# Interface changes in a nanobody against FliT

The target was flagellar protein FliT from Dechloromonas agitata.

Target sequence: MTPLALAREAACLSEEMVKLAHAQAWETLAETERRRAAVLARLSLDGLSDSATPEFVDLLKQIQRCDSDVRSHVEPWMASVKTLLAGLQSSTKPK

Starting nanobody, numbered sequentially rather than by an antibody scheme: QVQLQESGGGLVQPGGSLRLSCAASGSIDGFDLMGWYRQDPGKGRELVALILDDGLANYAGSVKGRFTISRDNAKNTVYLEMSSLKPEDTAVYYCNARVFRGPVPEEQFWGQGTQVTVSS

The two are predicted to dock like this:
Amino acid sequence: MTPLALAREAACLSEEMVKLAHAQAWETLAETERRRAAVLARLSLDGLSDSATPEFVDLLKQIQRCDSDVRSHVEPWMASVKTLLAGLQSSTKPK
Amino acid sequence: QVQLQESGGGLVQPGGSLRLSCAASGSIDGFDLMGWYRQDPGKGRELVALILDDGLANYAGSVKGRFTISRDNAKNTVYLEMSSLKPEDTAVYYCNARVFRGPVPEEQFWGQGTQVTVSS
């Protein structure tokens, strides 16, 4: 597959991850992230033409925006879990 | 016009390391990407690494895991850290910067190149 085709597939999976995070479908999100990781592992600059480079860059930026969006849904949940766990252990904290 | 100047090339043994630098005569904040190309004698130029304005990087398959591109906006400099060097990495390395987003016409800027030679 070309770098552009791989980047397009990764961007598609990234948009799906956004939908899954919004729906709080955490298990399916993790599975989709693993599929995207396999696509991204194949991603390289090999055979990327000068004319294709602007679209390739735009796709990489789209993936980053999707990651930021996914994180915005995941991090509040994780912060709540950490607060609960810290509260259960709070009496041992040094002064 | 922005000028790019490479440095850090040289002769190194297989398995060795080098750090290439690309100093810009002006701010690098305005470039959509910067990158490193390399060229063997008698062959076309190969894109080795690119870095976006936000620091995201990507690499050619032959250098993944061995090369790292980075940028320092305060110094207007882009680096290529090369490790586990192989004889096939021998080439002239060129710094490149591109503008293709925004209201101005698409432009590319090139340095003059720095020689990297990996040999016993």

All structures and binding effects described here were computed, and confirming them would take experiments.

## Trial 1: L52Y+D54I+Y59V

In the binder's CDR2, L52 lay against target V57 and L60, D54 hydrogen-bonded to target Q64, and Y59 shared a backbone hydrogen bond with target L45. Changing all three ranked far lower than the starting design, which remained the baseline. No reliable pose emerged, leaving the responsible change unknown.

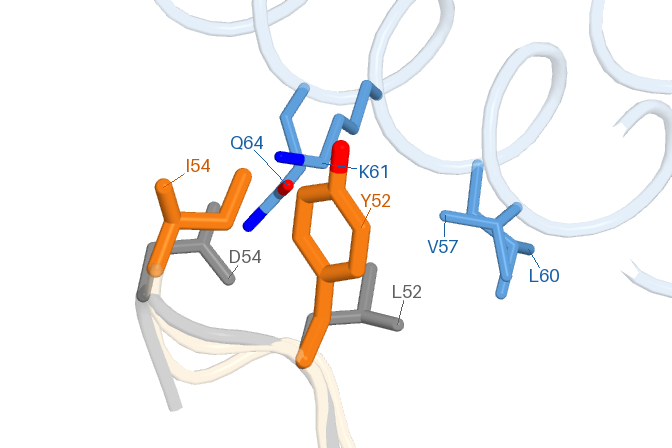
L52Y and D54I overlaid on the baseline pose, with old side chains gray, new ones orange, and target V57, L60, K61 and Q64 blue. Here and below, any dashes link polar atoms that lie close in one sampled model; the text follows the consensus of the predictions, so the two can differ.

## Trial 2: L52Y+Y59N+R101S

L52Y was combined with changes at binder Y59 and at R101, a CDR3 residue that formed a salt bridge with target D58 near the like-charged target K61. The set was predicted to impair binding severely and gave no dependable pose. Any relief of charge repulsion may have been outweighed by losing the bridge or altering CDR2.

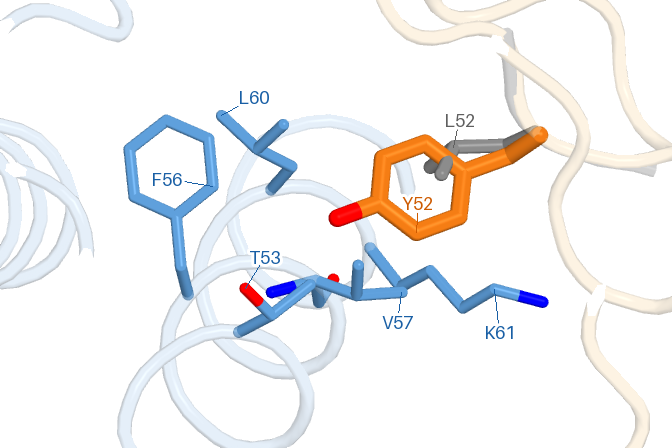
L52Y overlaid on the baseline pose near target V57, L60 and K61.

## Trial 3: N58D

Binder N58, in CDR2, rested against target L45. Aspartate here ranked far lower, and the complex could not be modelled with confidence. Since the two side chains are almost the same size, the likely cost was placing a negative charge beside a hydrophobic leucine.

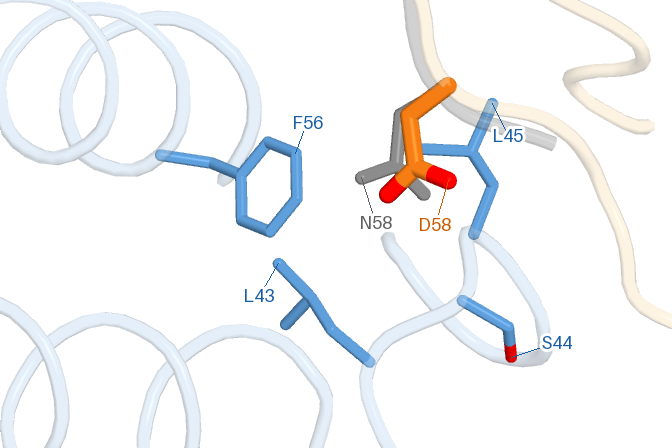
N58D beside target L43, S44, L45 and F56.

## Trial 4: N58I

The same asparagine beside target L45 became isoleucine. Predicted binding was essentially unchanged, and the baseline was kept. Isoleucine reached target L43, S44, L45 and L60, but binder R98 lost its hydrogen bond to the backbone of target D50, possibly offsetting the added packing.

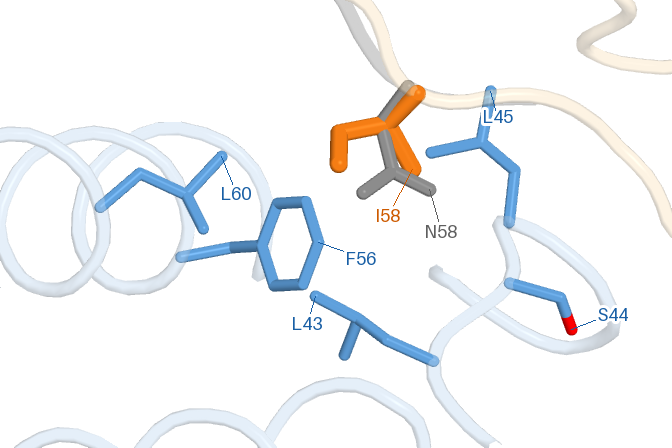
N58I among target L43, S44, L45, F56 and L60.

## Trial 5: L52Y+D54N+N58Y

Tyrosines replaced binder L52, which touched target V57 and L60, and binder N58, which touched target L45, while D54, the partner of target Q64, became asparagine. The variant ranked far below the baseline, without a trustworthy pose. The rings may have crowded the interface.

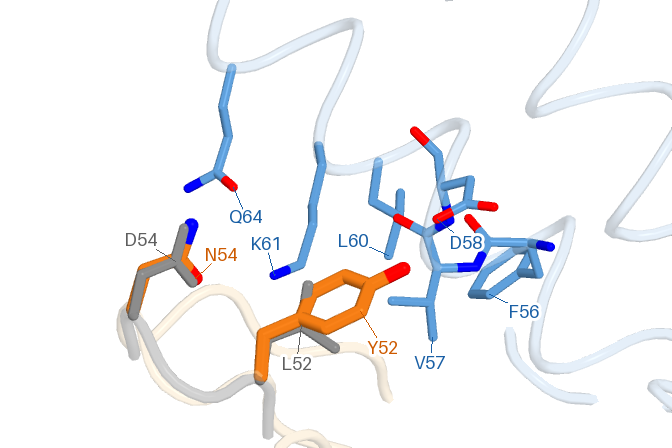
L52Y and D54N overlaid on the baseline pose near target V57, L60 and Q64.

## Trial 6: D53Y+L56T+R101Q

Binder D53 and R101 formed salt bridges with target K61 and D58, respectively, and binder L56 leaned on target L60 and Q64. Replacing them was predicted to impair binding greatly. No pose was reliable, but removing both charges and shortening a hydrophobic side chain plausibly took away too much support.

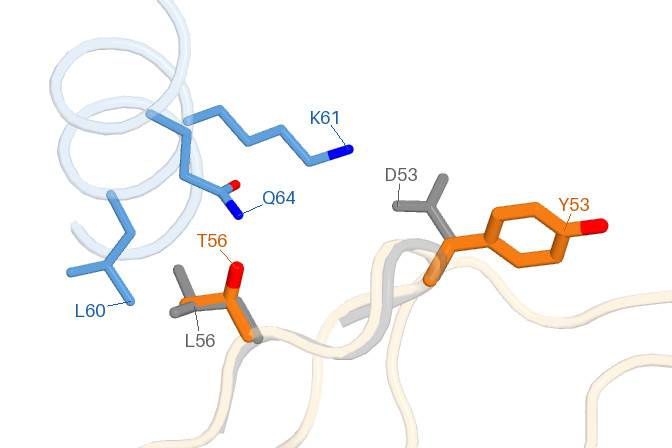
L56T and D53Y overlaid on the baseline pose beside target L60, K61 and Q64.

## Trial 7: L52Y+Y59L+R98Y

Alongside two CDR2 changes, this trial replaced binder R98, which held target D50 by a salt bridge and a hydrogen bond to its backbone, and touched target T53. The design ranked far lower and could not be placed confidently. Every L52Y variant so far had behaved this way, casting suspicion on that change without isolating it.

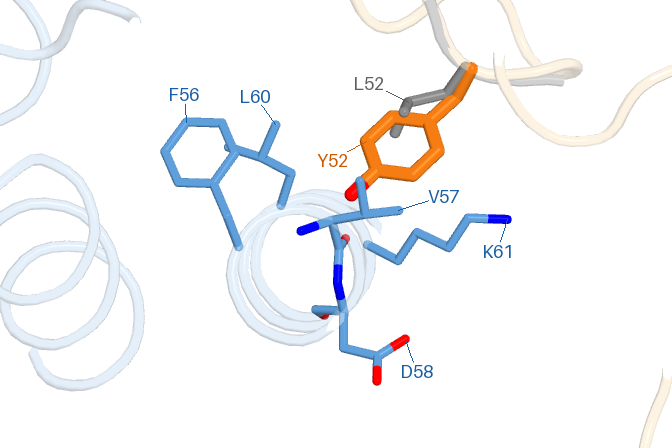
L52Y overlaid on the baseline pose near target F56, V57 and L60.

## Trial 8: D54T

Threonine replaced binder D54, the hydrogen-bond partner of target Q64. This change was predicted to improve binding and entered the baseline. T54 kept the hydrogen bond and also packed against target Q64, suggesting that a hydroxyl with a neighbouring methyl suited this spot better than a carboxylate.

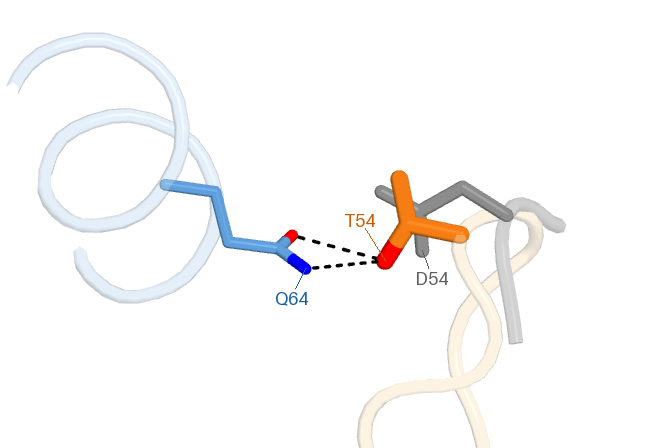
D54T beside target Q64.

## Trial 9: L52M+N58D+Q108K

Binder L52 contacted target V57 and L60, N58 met target L45, and Q108 in CDR3 only grazed target D50. The triple change ranked far lower than the new baseline and yielded no credible pose. N58D had been damaging alone and could have sufficed here, so little was learned about the other two.

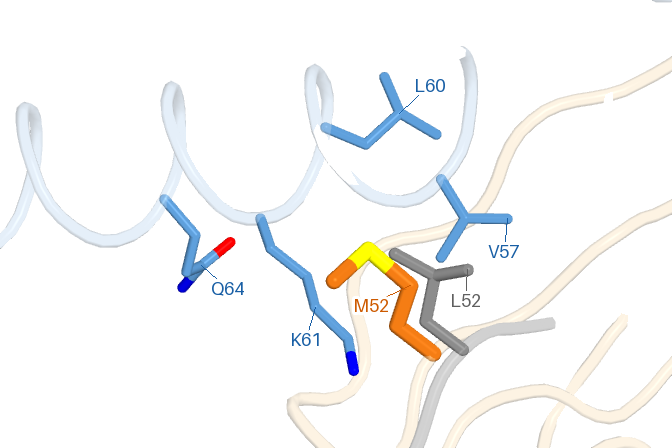
L52M near target V57, L60, K61 and Q64.

## Trial 10: Y59E+R98K+F100R

Binder Y59 bonded to the backbone of target L45, R98 engaged target D50 and T53, and F100 covered target P54 and V57. Together, the replacements were predicted to impair binding sharply. E59 kept the backbone bond, which needs no particular side chain, and binder K64 gained contact with target S44. Neither K98 nor R100 held a stable contact, making CDR3 the likelier source of the loss.

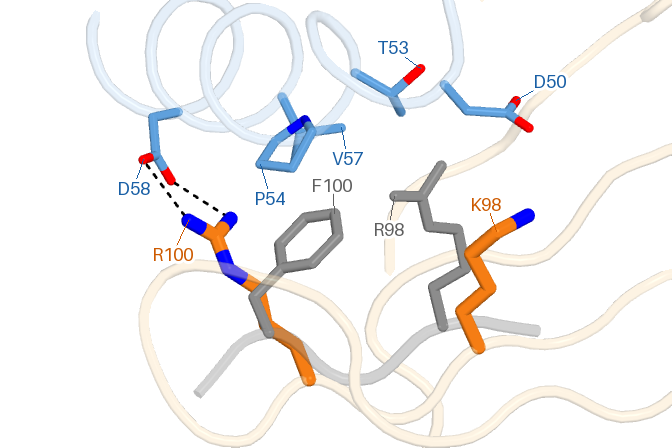
F100R and R98K near target D50, T53, P54, V57 and D58.

## Trial 11: L50I+L56F+Y59K

Binder L50 and Y59 both met target L45, by packing and a backbone bond respectively, while L56 lay on target L60 and Q64. Their replacement ranked far lower, with no convincing pose. Both leucine sites stayed hydrophobic, so shape may have mattered, although the new lysine could also have been responsible.

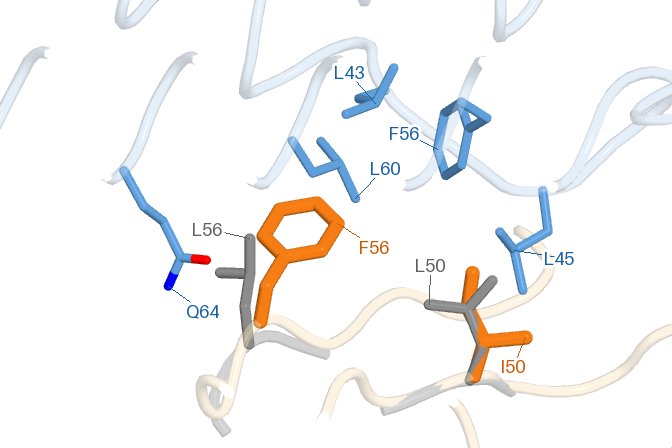
L56F and L50I overlaid on the baseline pose near target L45, L60 and Q64.

## Trial 12: L52F

Binder L52, seated on target V57 and L60, was changed alone to phenylalanine. It was predicted to impair binding heavily, and no reliable pose was found. Taken with the tyrosine variants, this suggested that a rigid aromatic ring fitted poorly where leucine met the target helix.

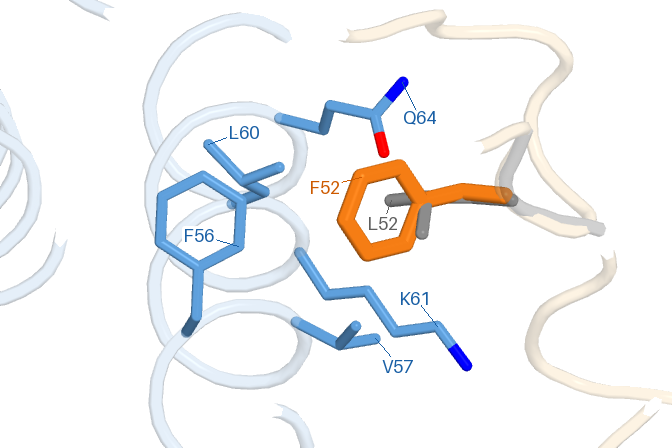
L52F overlaid on the baseline pose beside target V57, L60 and K61.

## Trial 13: L33F+N58V+F100L

Binder L33 in CDR1 only brushed target T53 and V57, N58 touched target L45, and F100 lay over target P54 and V57. The combination ranked higher and became the baseline, retaining D54T. F33 now packed against target T53 and V57, V58 met target S44, L45 and F56, and L100 preserved its predecessor's contacts, although binder R98 left target T53. Fuller hydrophobic packing probably helped, but no single change could be credited.

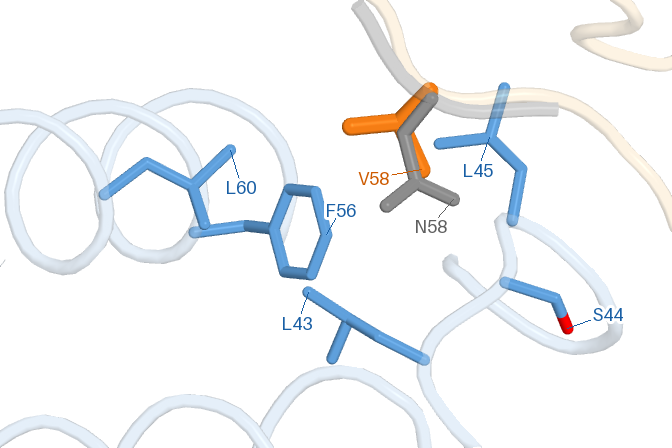
N58V among target L43, S44, L45, F56 and L60.

## Trial 14: F33L+D53N+L100R

Binder F33 sat on target T53 and V57, D53 paired with target K61, and L100 covered target P54 and V57. This variant ranked far below the updated baseline. L33 touched only target V57, N53 had no lasting partner, and R100 traded its packing for a salt bridge to target D58. Binder L52 also lost target V57, and R98 its bridge to target D50. The new charge pair apparently could not repay these losses.

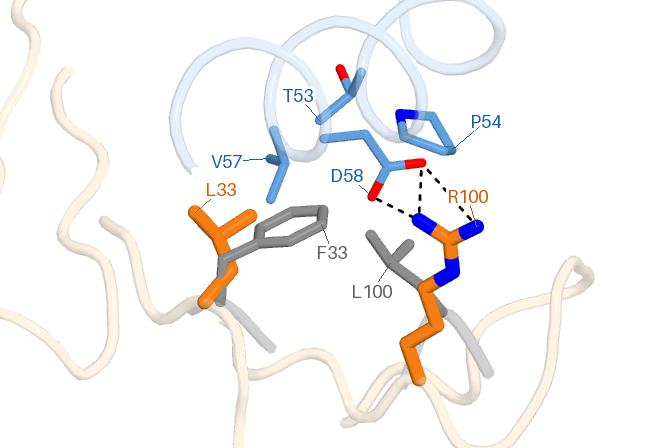
L100R and F33L near target T53, P54, V57 and D58.

## Trial 15: V58L

Leucine replaced binder V58, which nestled against target S44, L45 and F56. The change was predicted to impair binding strongly. Leucine reached target L43, L45, F56 and L60, and binder D32 gained contact with target K61, so the contacts did not explain the drop. Valine's compact, beta-branched shape may simply have fitted better.

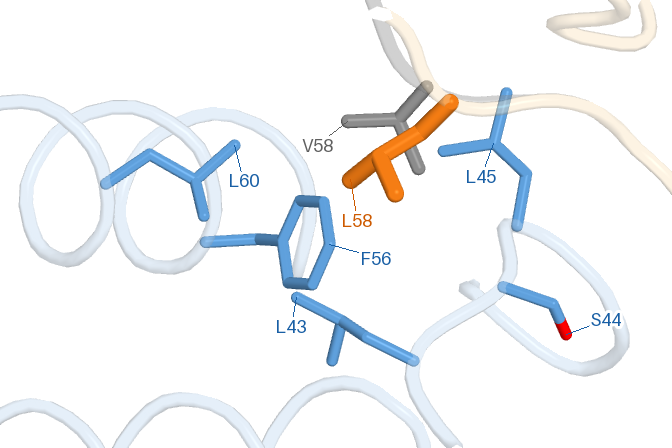
V58L among target L43, S44, L45, F56 and L60.

## Trial 16: T54S+V58I+R98Q

Binder T54 engaged target Q64, V58 touched target S44, L45 and F56, and R98 paired with target D50. With all three changed, the design ranked far lower. The pose shifted: I58 added target L43 and L60, and Q98 hydrogen-bonded to target K61, but binder S54 and L56 lost their hold on the helix. Those losses and the missing salt bridge probably outweighed the gains.

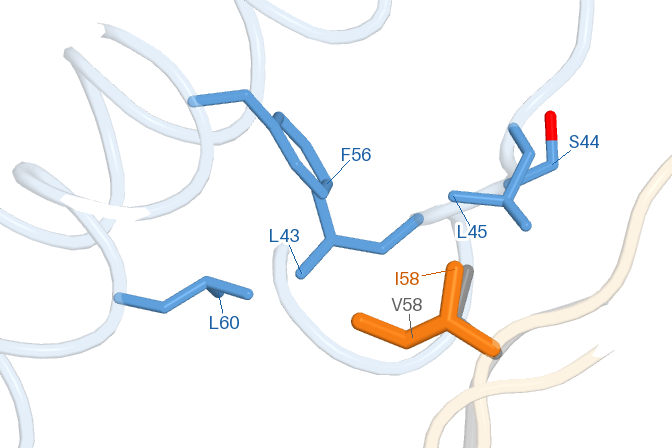
V58I near target L43, S44, L45, F56 and L60, with the baseline binder overlaid on the new pose.

## Trial 17: P105S

Binder P105 in CDR3 had no consistent target contact. Serine ranked about level with it and was not carried forward. S105 skimmed target P54 and binder L52 picked up target K61, but position 105 seemed too peripheral to matter much.

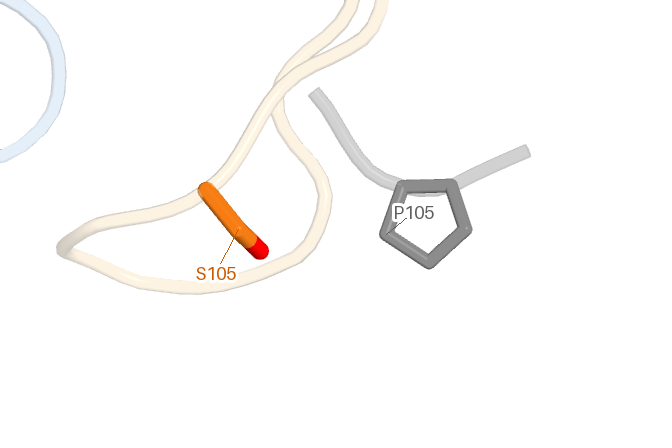
P105S with the baseline binder overlaid on the new pose and no target residue near enough to draw.

## Trial 18: F33L+L100F+Q108E

Binder F33, on target T53 and V57, and L100, on target P54 and V57, reverted to their starting residues, while Q108, at the edge of target D50, became glutamate. The set was predicted to impair binding. L33 and F100 touched only target V57, and E108 made no steady contact. Reduced packing was a plausible cause, though repulsion between binder E108 and target D50 could not be excluded.

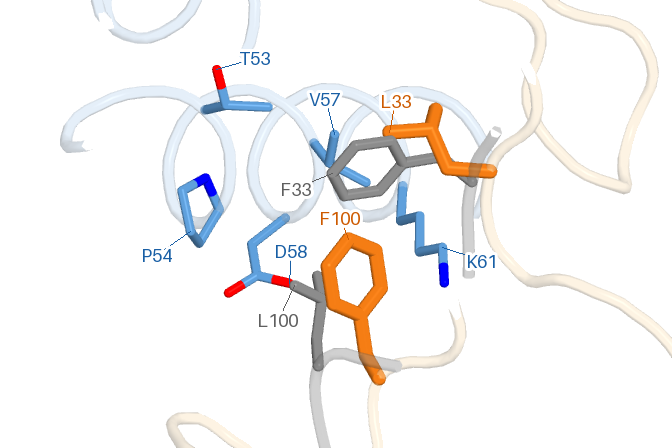
L100F and F33L near target T53, P54 and V57.

## Trial 19: T54Y+L100I+Q108N

Binder T54 hydrogen-bonded to target Q64, L100 rested on target P54 and V57, and Q108 lightly touched target D50. The variant ranked lower than the baseline. I100 kept the same partners and binder V58 gained target L43, while N108 had no stable contact. Y54 packed against target Q64 without the hydrogen bond, and binder D53 lost its bridge to target K61. These polar losses may have explained the decline.

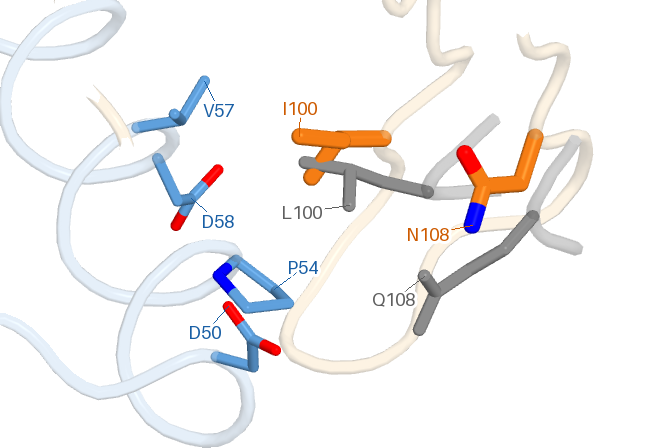
L100I and Q108N near target D50, P54, V57 and D58.

## The final design: L33F+D54T+N58V+F100L

The best design came from trial 13 and ranked far higher than the start. Its interface was predicted with moderate confidence.

Final sequence: QVQLQESGGGLVQPGGSLRLSCAASGSIDGFDFMGWYRQDPGKGRELVALILDTGLAVYAGSVKGRFTISRDNAKNTVYLEMSSLKPEDTAVYYCNARVLRGPVPEEQFWGQGTQVTVSS

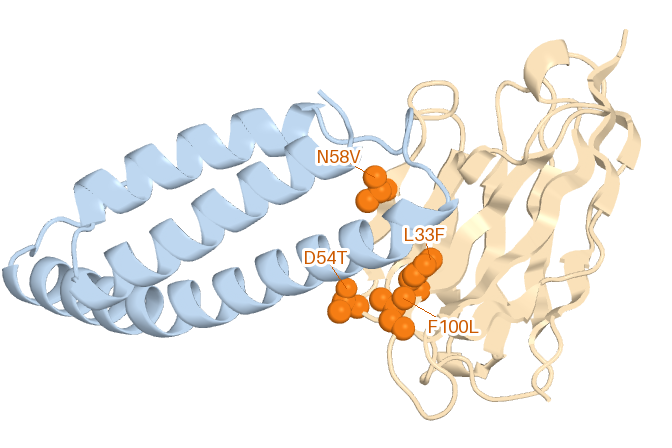
The final complex, with the target pale blue, the binder pale orange, and the side chains from L33F+D54T+N58V+F100L as orange spheres.

## What the predictions favored

The predictions favored closely fitted hydrophobic side chains along the target helix: binder F33, L52, L56 and L100 covered target T53, P54, V57 and L60. Around target L45, in the neighbouring loop, they favored binder L47, L50 and a compact valine at 58, supported by backbone hydrogen bonds from binder Y59 and G61 to target L45 and D46. The gain from F33, V58 and L100 was shown only as a group.

Polar partners completed the modelled interface. Threonine at binder 54, offering target Q64 both a hydrogen bond and packing, was the only change predicted to improve binding alone. Acidic binder D32 and D53 paired with target K61, binder R98 and Y37 held target D50, and binder R101 paired with target D58.

The predictions argued most directly against an aromatic ring at binder 52 and against aspartate or leucine at 58. Less directly, through combined changes, they disfavored arginine at 100 and replacing D53, R98 or R101. Reaching more target residues was not enough: the favored designs added packing while keeping their salt bridges.